# Designing a minibinder against a Schistosoma adenosine deaminase domain-containing protein

Target sequence: MNSFYYNLPKIELHAHLSGSISSAFLKRESITNRDVQNINSSFDFETWNGDMNRCFDAFRTIHKLIETPEILERATTSVIEEFHQENVILLELRTTLRPIPTHRSYLNAVIKGMQNAPSTDLKVLMKRYSL

Starting binder: SEDEELEEYLKGMSVEELAEELDDLLTLLSKLIRKFETKFPPEEVENSPLYQSAYQIYLDLRRAPDNHNPEDLKKAIKEVFNAAREMAAALR

All structures and binding outcomes here are computational estimates, and none has been measured.

## E37->L + D66->E

Problem: With the starting binder as the reference, what does E37->L + D66->E, in its second and fourth helices, do?

Solution: The pair is predicted to be beneficial and becomes the reference. L37 rests against target Y5 as E37 did, and a nonpolar side chain may suit that ring better. E66, like D66, only grazes target R94 and Y129. Binder T38 also reaches target Y5, and binder D24 gains a hydrogen bond to the target's G19 backbone. Neither substitution can be credited alone.

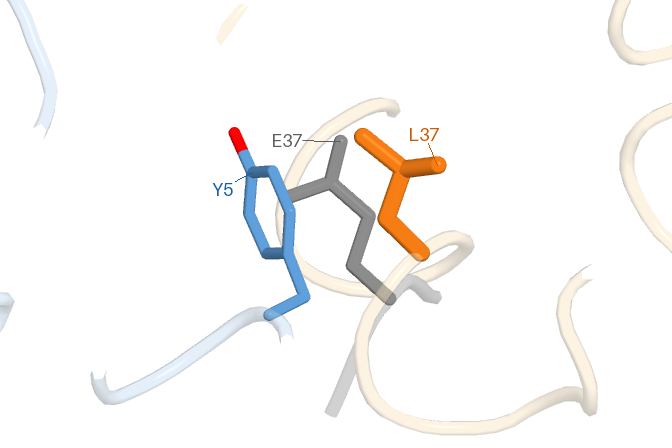
E37->L beside target Y5, with the old side chain gray, the new one orange and the target blue. Here and below, any dashes link polar atoms that lie close in one sampled model; the description keeps to bonds found in a majority of the models.

## L25->W + K31->Q

Problem: How does the binder fare with L25->W + K31->Q, both in helix 2?

Solution: Computed binding goes down, so the reference stays. W25 keeps leucine's contacts with target F56 and F59 and adds C55, while Q31 replaces lysine's faint contacts with a hydrogen bond to the target's G19 backbone. However, binder Y9 loses target M52 and its hydrogen bond to R60, and binder E21 loses target F56. The bulky tryptophan may displace its neighbors, though it is not tested alone.

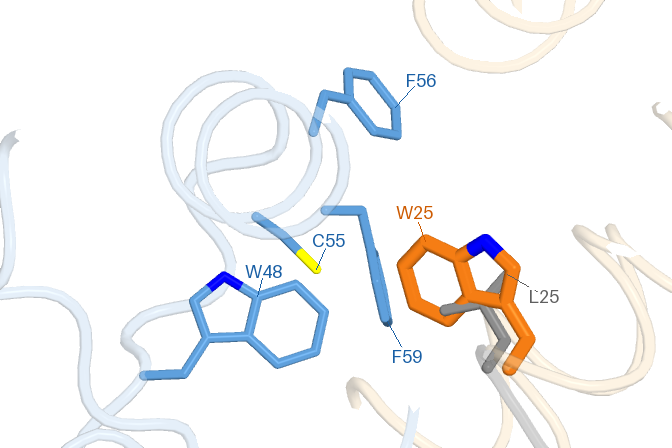
L25->W among target W48, C55, F56 and F59.

## K31->F

Problem: What happens when K31->F puts an aromatic ring in helix 2?

Solution: The substitution is predicted to be neutral and is not kept. Lysine only brushes target G19, S20, I21 and F45, whereas phenylalanine lies against F45 and E46. Gains and losses elsewhere may cancel: binder R34 meets target F83, for example, but binder T38 leaves target Y5.

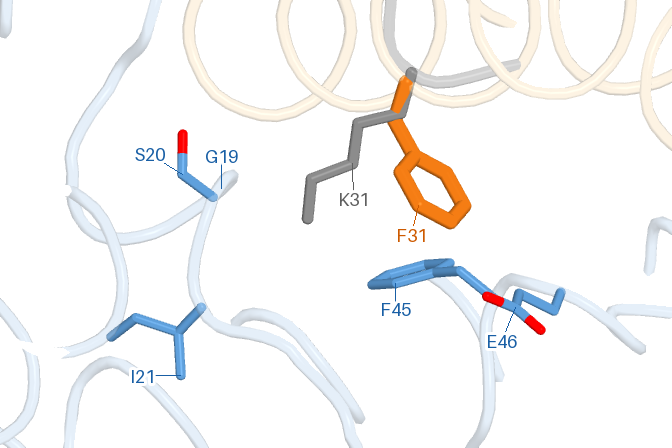
K31->F near target G19, S20, I21, F45 and E46.

## Y9->E + D24->F

Problem: What follows from Y9->E + D24->F, which moves an acid into helix 1 and a ring into helix 2?

Solution: This mutant comes out behind in the prediction and is dropped. E9 forms a salt bridge with target R60 and still touches F56, but lacks tyrosine's contact with M52. F24 sits against target G19 and F59 without aspartate's hydrogen bonds to S18, H63 and the G19 backbone. Binder L25 also loses target F56 and F59, so disturbed hydrophobic packing could contribute.

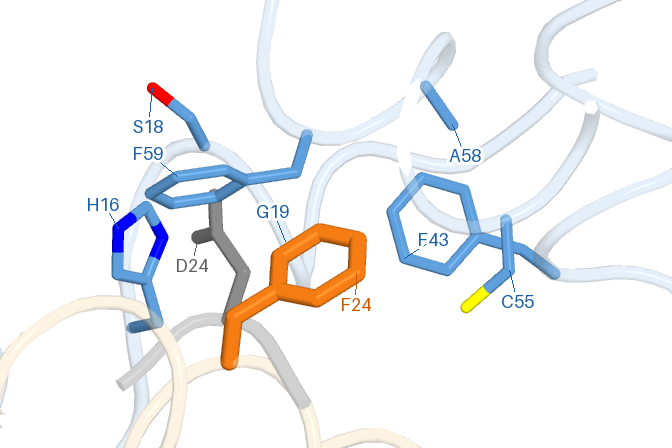
D24->F with target H16, S18, G19 and F59.

## E20->Q + D23->E

Problem: Does the conservative helix 2 pair E20->Q + D23->E make a difference?

Solution: Computed binding holds steady, and the reference stands. Q20 keeps the hydrogen bond to target H63 but, being uncharged, gives up the salt bridge with R98. E23 leans on target H16 just as D23 does. The salt bridge appears dispensable, at least in this combination.

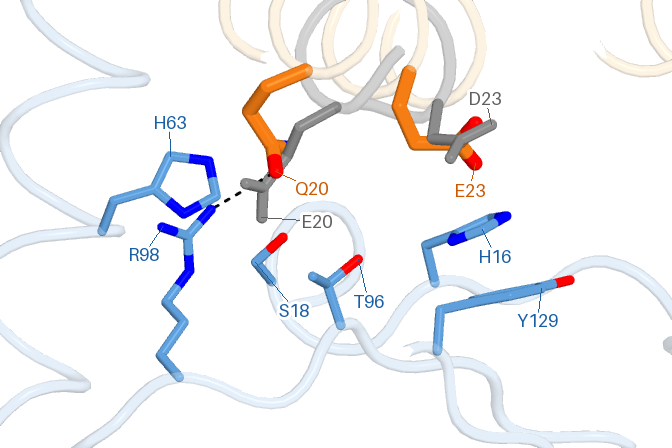
E20->Q + D23->E near target H16, H63 and R98.

## D24->G + K31->E

Problem: What is the effect of D24->G + K31->E, removing one helix 2 side chain and reversing another's charge?

Solution: The pair is predicted to be deleterious and is set aside. G24 loses aspartate's hydrogen bonds and hardly reaches target F59. E31 contacts target F45 and hydrogen-bonds to the target's S23 backbone, while binder T38 loses target Y5 and Y6. Glycine may leave a gap and loosen the helix, but the charge reversal could also matter.

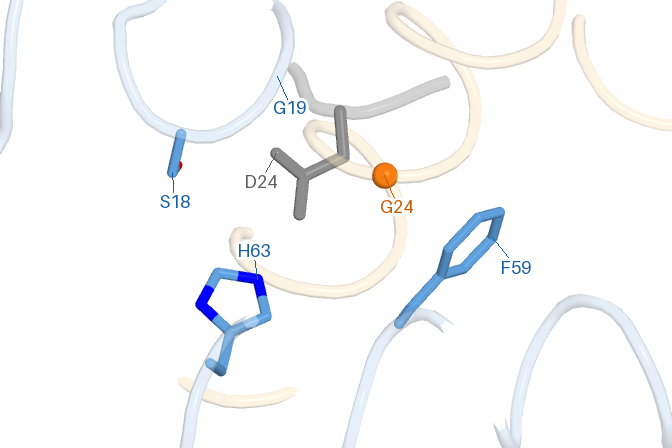
D24->G facing target S18, G19, F59 and H63.

## P42->A

Problem: How does the binder respond to P42->A in helix 3?

Solution: The prediction is essentially unchanged, so proline stays. Both side chains make only glancing contact with target N2, which suggests that proline's rigid ring is not essential here.

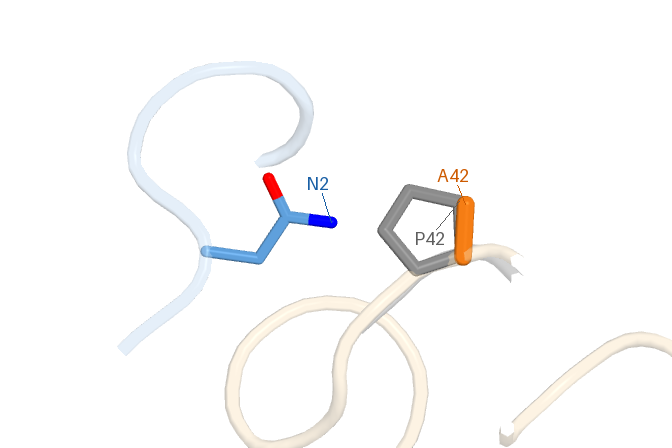
P42->A beside target N2.

## Y58->K + R85->Q

Problem: What does Y58->K + R85->Q, in helices 4 and 5, do?

Solution: The mutant is predicted to bind better and becomes the reference. Y58 only skims target E12 and L13, and K58 has no lasting target contact. Q85 preserves arginine's packing against target W48 and G50, and its amide adds a hydrogen bond to the G50 backbone. That bond is a plausible contributor, although the substitutions are not separated and some contacts elsewhere disappear.

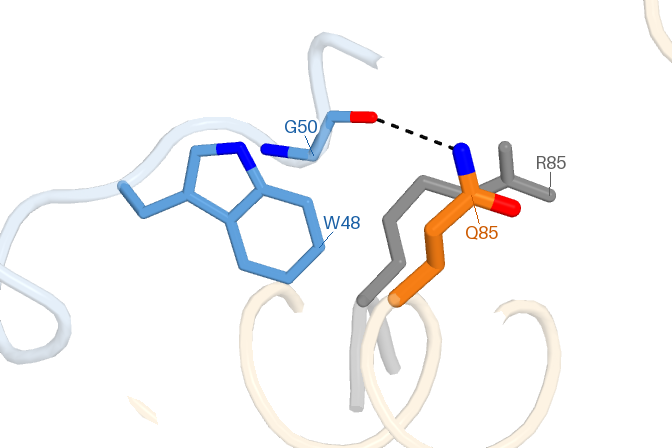
R85->Q beside target W48 and G50.

## L28->V

Problem: What happens when L28->V shortens a hydrophobic side chain in helix 2?

Solution: The change is predicted to be neutral, and leucine is retained. Valine still meets target F45 and F59 but no longer reaches W48, while binder T38 regains target Y5. This aromatic patch seems to tolerate a somewhat smaller nonpolar partner.

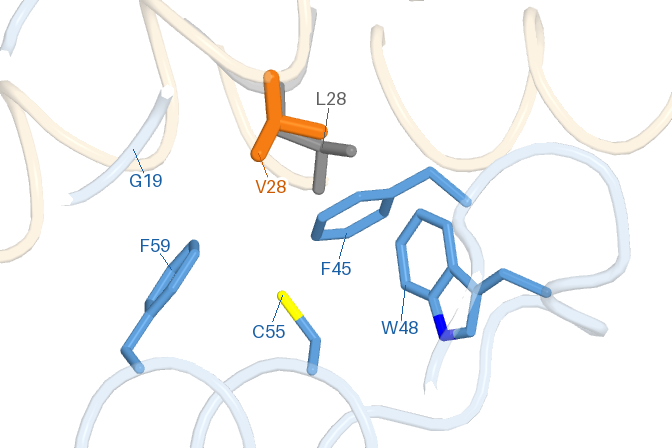
L28->V among target F45, W48 and F59.

## D24->H

Problem: How does D24->H, in helix 2, compare with the reference?

Solution: It comes out level in the prediction and is not adopted. Aspartate hydrogen-bonds to target H16, S18, H63 and the G19 backbone. Histidine makes none of these bonds and instead nestles against H16, F59 and H63. Its packing may compensate, so lost hydrogen bonds alone are an incomplete explanation for the earlier mutants at this position.

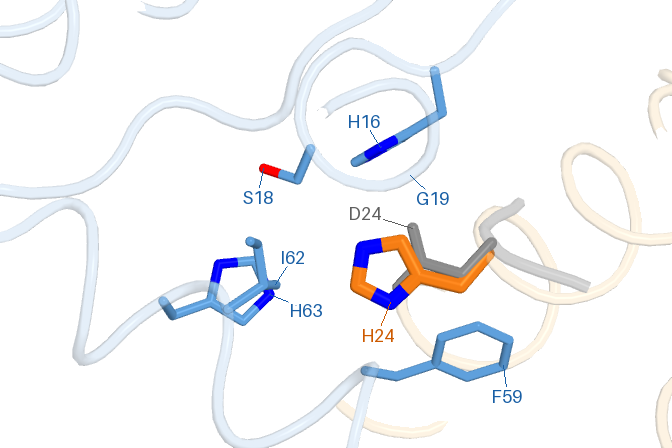
D24->H with target H16, S18, G19, F59 and H63.

## D23->S

Problem: What comes of placing a small, uncharged side chain in helix 2 with D23->S?

Solution: Computed binding goes up, and this mutant becomes the reference. Serine touches target H16 as aspartate did, but its neighbors shift: binder E20 gains hydrogen bonds to target H16 and T96, while binder D24 loses its bond to H16. Removing an acid from this cluster may help E20 settle against the target. The earlier D23->E, paired with E20->Q, kept the charge here and brought no predicted gain.

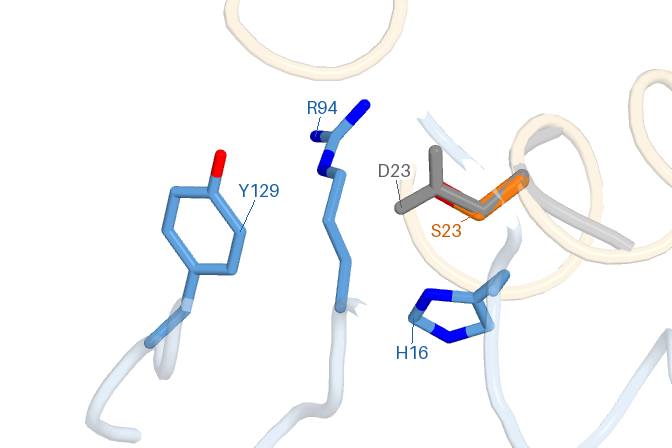
D23->S near target H16, R94 and Y129.

## E16->P + T38->R

Problem: What does E16->P + T38->R do at opposite ends of helix 2?

Solution: The mutant is predicted to bind worse and is discarded. P16 keeps glutamate's contact with target L131. R38 retains the backbone hydrogen bond to target N2, shifts from Y6 to Y5, and forms salt bridges with E46 and E86. Meanwhile, binder D24, P42 and F81 lose target G19, Y5 and C55, respectively. Either proline's backbone constraint or arginine's bulk might unsettle the fit.

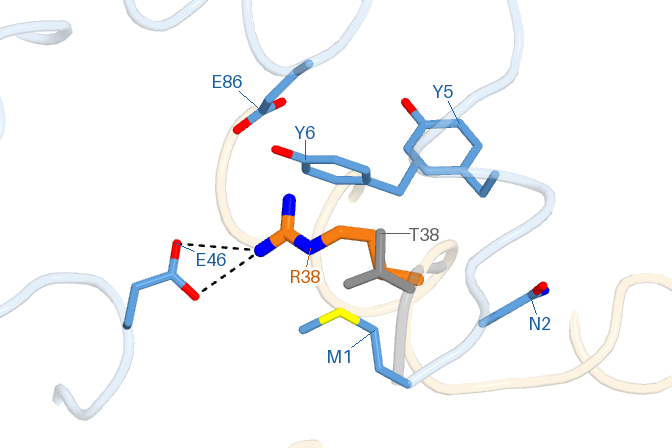
T38->R with target N2, Y5, Y6, E46 and E86.

## R62->S

Problem: How does the binder fare with R62->S in helix 4?

Solution: The substitution is predicted to be deleterious, so arginine stays. Serine still touches target H14, and its backbone gains a hydrogen bond to target R94. Elsewhere, binder E20, D24 and F81 lose packing with target H16, G19 and C55, respectively. The local contacts do not explain the decline; the long arginine may help seat the wider interface.

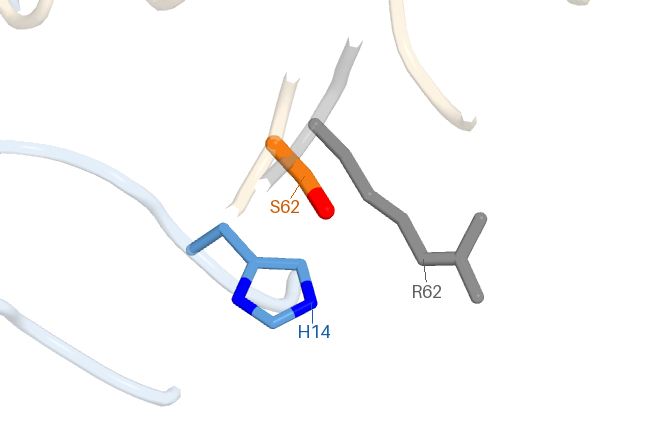
R62->S beside target H14.

## P42->F + A88->F

Problem: What happens when P42->F + A88->F adds rings to helices 3 and 5?

Solution: Computed binding goes down sharply, and the reference stands. P42 rests on target Y5 in the current reference, but F42 finds no stable partner. F88 keeps alanine's contact with target W48 and adds N49. Farther away, binder E16 loses target L131, E20 loses its hydrogen bond to target H16, and L28 loses target F59. Added bulk may shift the whole binder, though either ring could be responsible.

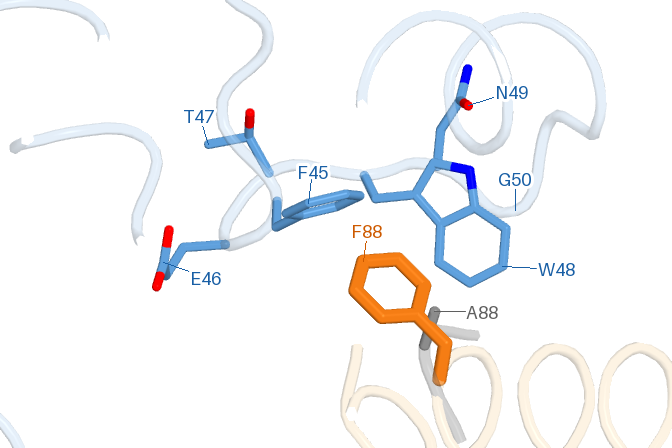
A88->F near target F45, W48, N49 and G50.

## L6->M

Problem: Does L6->M in helix 1 alter binding?

Solution: The swap is predicted to be neutral and is not carried forward. Methionine covers target M52 and F56 just as leucine does, suggesting that either medium-sized nonpolar side chain suits this patch.

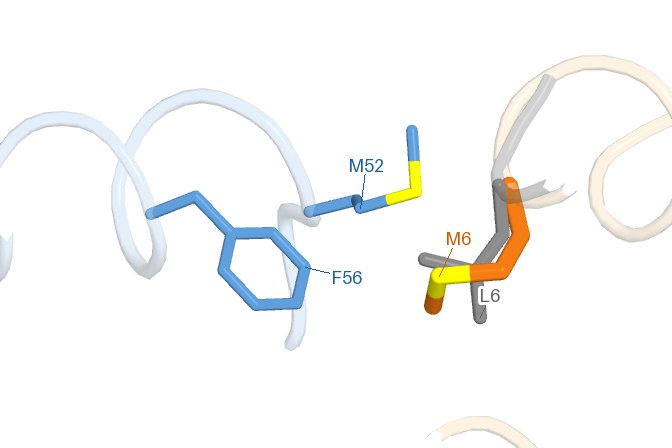
L6->M against target M52 and F56.

## D24->E

Problem: What does D24->E do by lengthening an acid in helix 2?

Solution: The mutant falls behind in the prediction, so aspartate stays. Glutamate keeps the hydrogen bonds to target S18 and H63 and the contact with F59. It gains H16 but loses G19, including the backbone hydrogen bond. Binder E20 and L28 also lose packing with target H63 and F59, respectively. Since histidine is tolerated, shape and fit probably matter more here than charge alone.

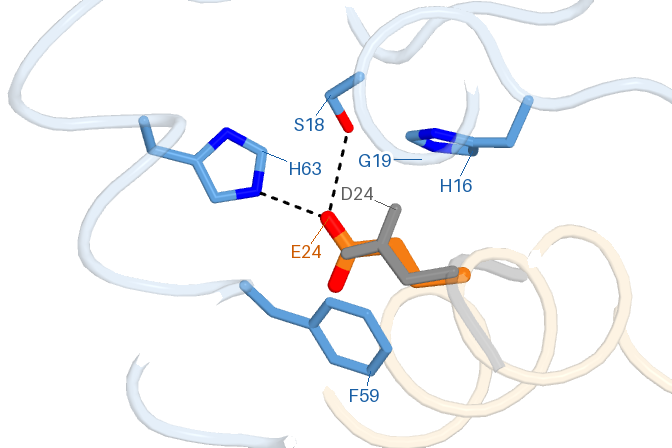
D24->E among target H16, S18, G19, F59 and H63.

## The final design and what the target favors

The best design carries D23->S + E37->L + Y58->K + D66->E + R85->Q. It is predicted to bind far better than the start, with a confidently modelled interface.

Final binder: SEDEELEEYLKGMSVEELAEELSDLLTLLSKLIRKFLTKFPPEEVENSPLYQSAYQIKLDLRRAPENHNPEDLKKAIKEVFNAAQEMAAALR

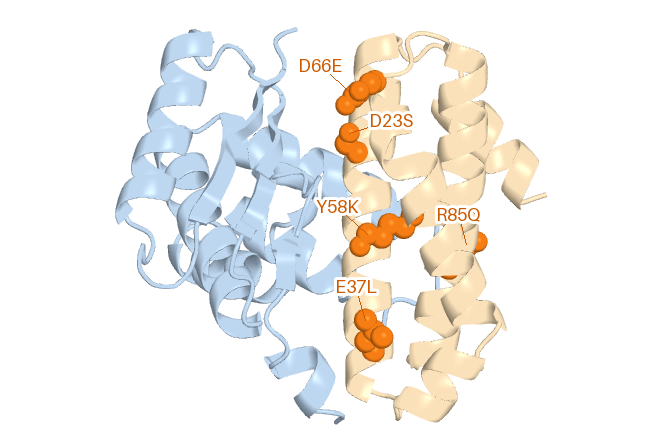
The whole final complex, with the target pale blue, the binder pale orange and side chains that differ from the start as orange spheres.

The predictions favor nonpolar cover for target F45, W48, M52, F56 and F59, supplied by binder L6, Y9, L25, L28, F81 and A88. Methionine is tolerated at 6 and valine at 28. Around target H16, S18, G19 and H63, they favor closely fitting polar binder residues: small, uncharged S23 between E20 and D24, with histidine tolerated at 24. Binder R62 is preferred to serine beside target H14.

In the final model, binder L37 lies against target Y5, Q85 hydrogen-bonds to the target's G50 backbone, and E66 forms a salt bridge with target R94. Each arrives in a pair, so its individual value is uncertain. Binder R34 bridges to target E12 and E86 but is never varied.

The predictions argue against D24->E, R62->S and the paired mutants that put glycine or phenylalanine at 24, tryptophan at 25, proline at 16 with arginine at 38, or, especially, phenylalanine at both 42 and 88. They favor preserving the fit of the whole interface, since a new local contact often comes with losses elsewhere.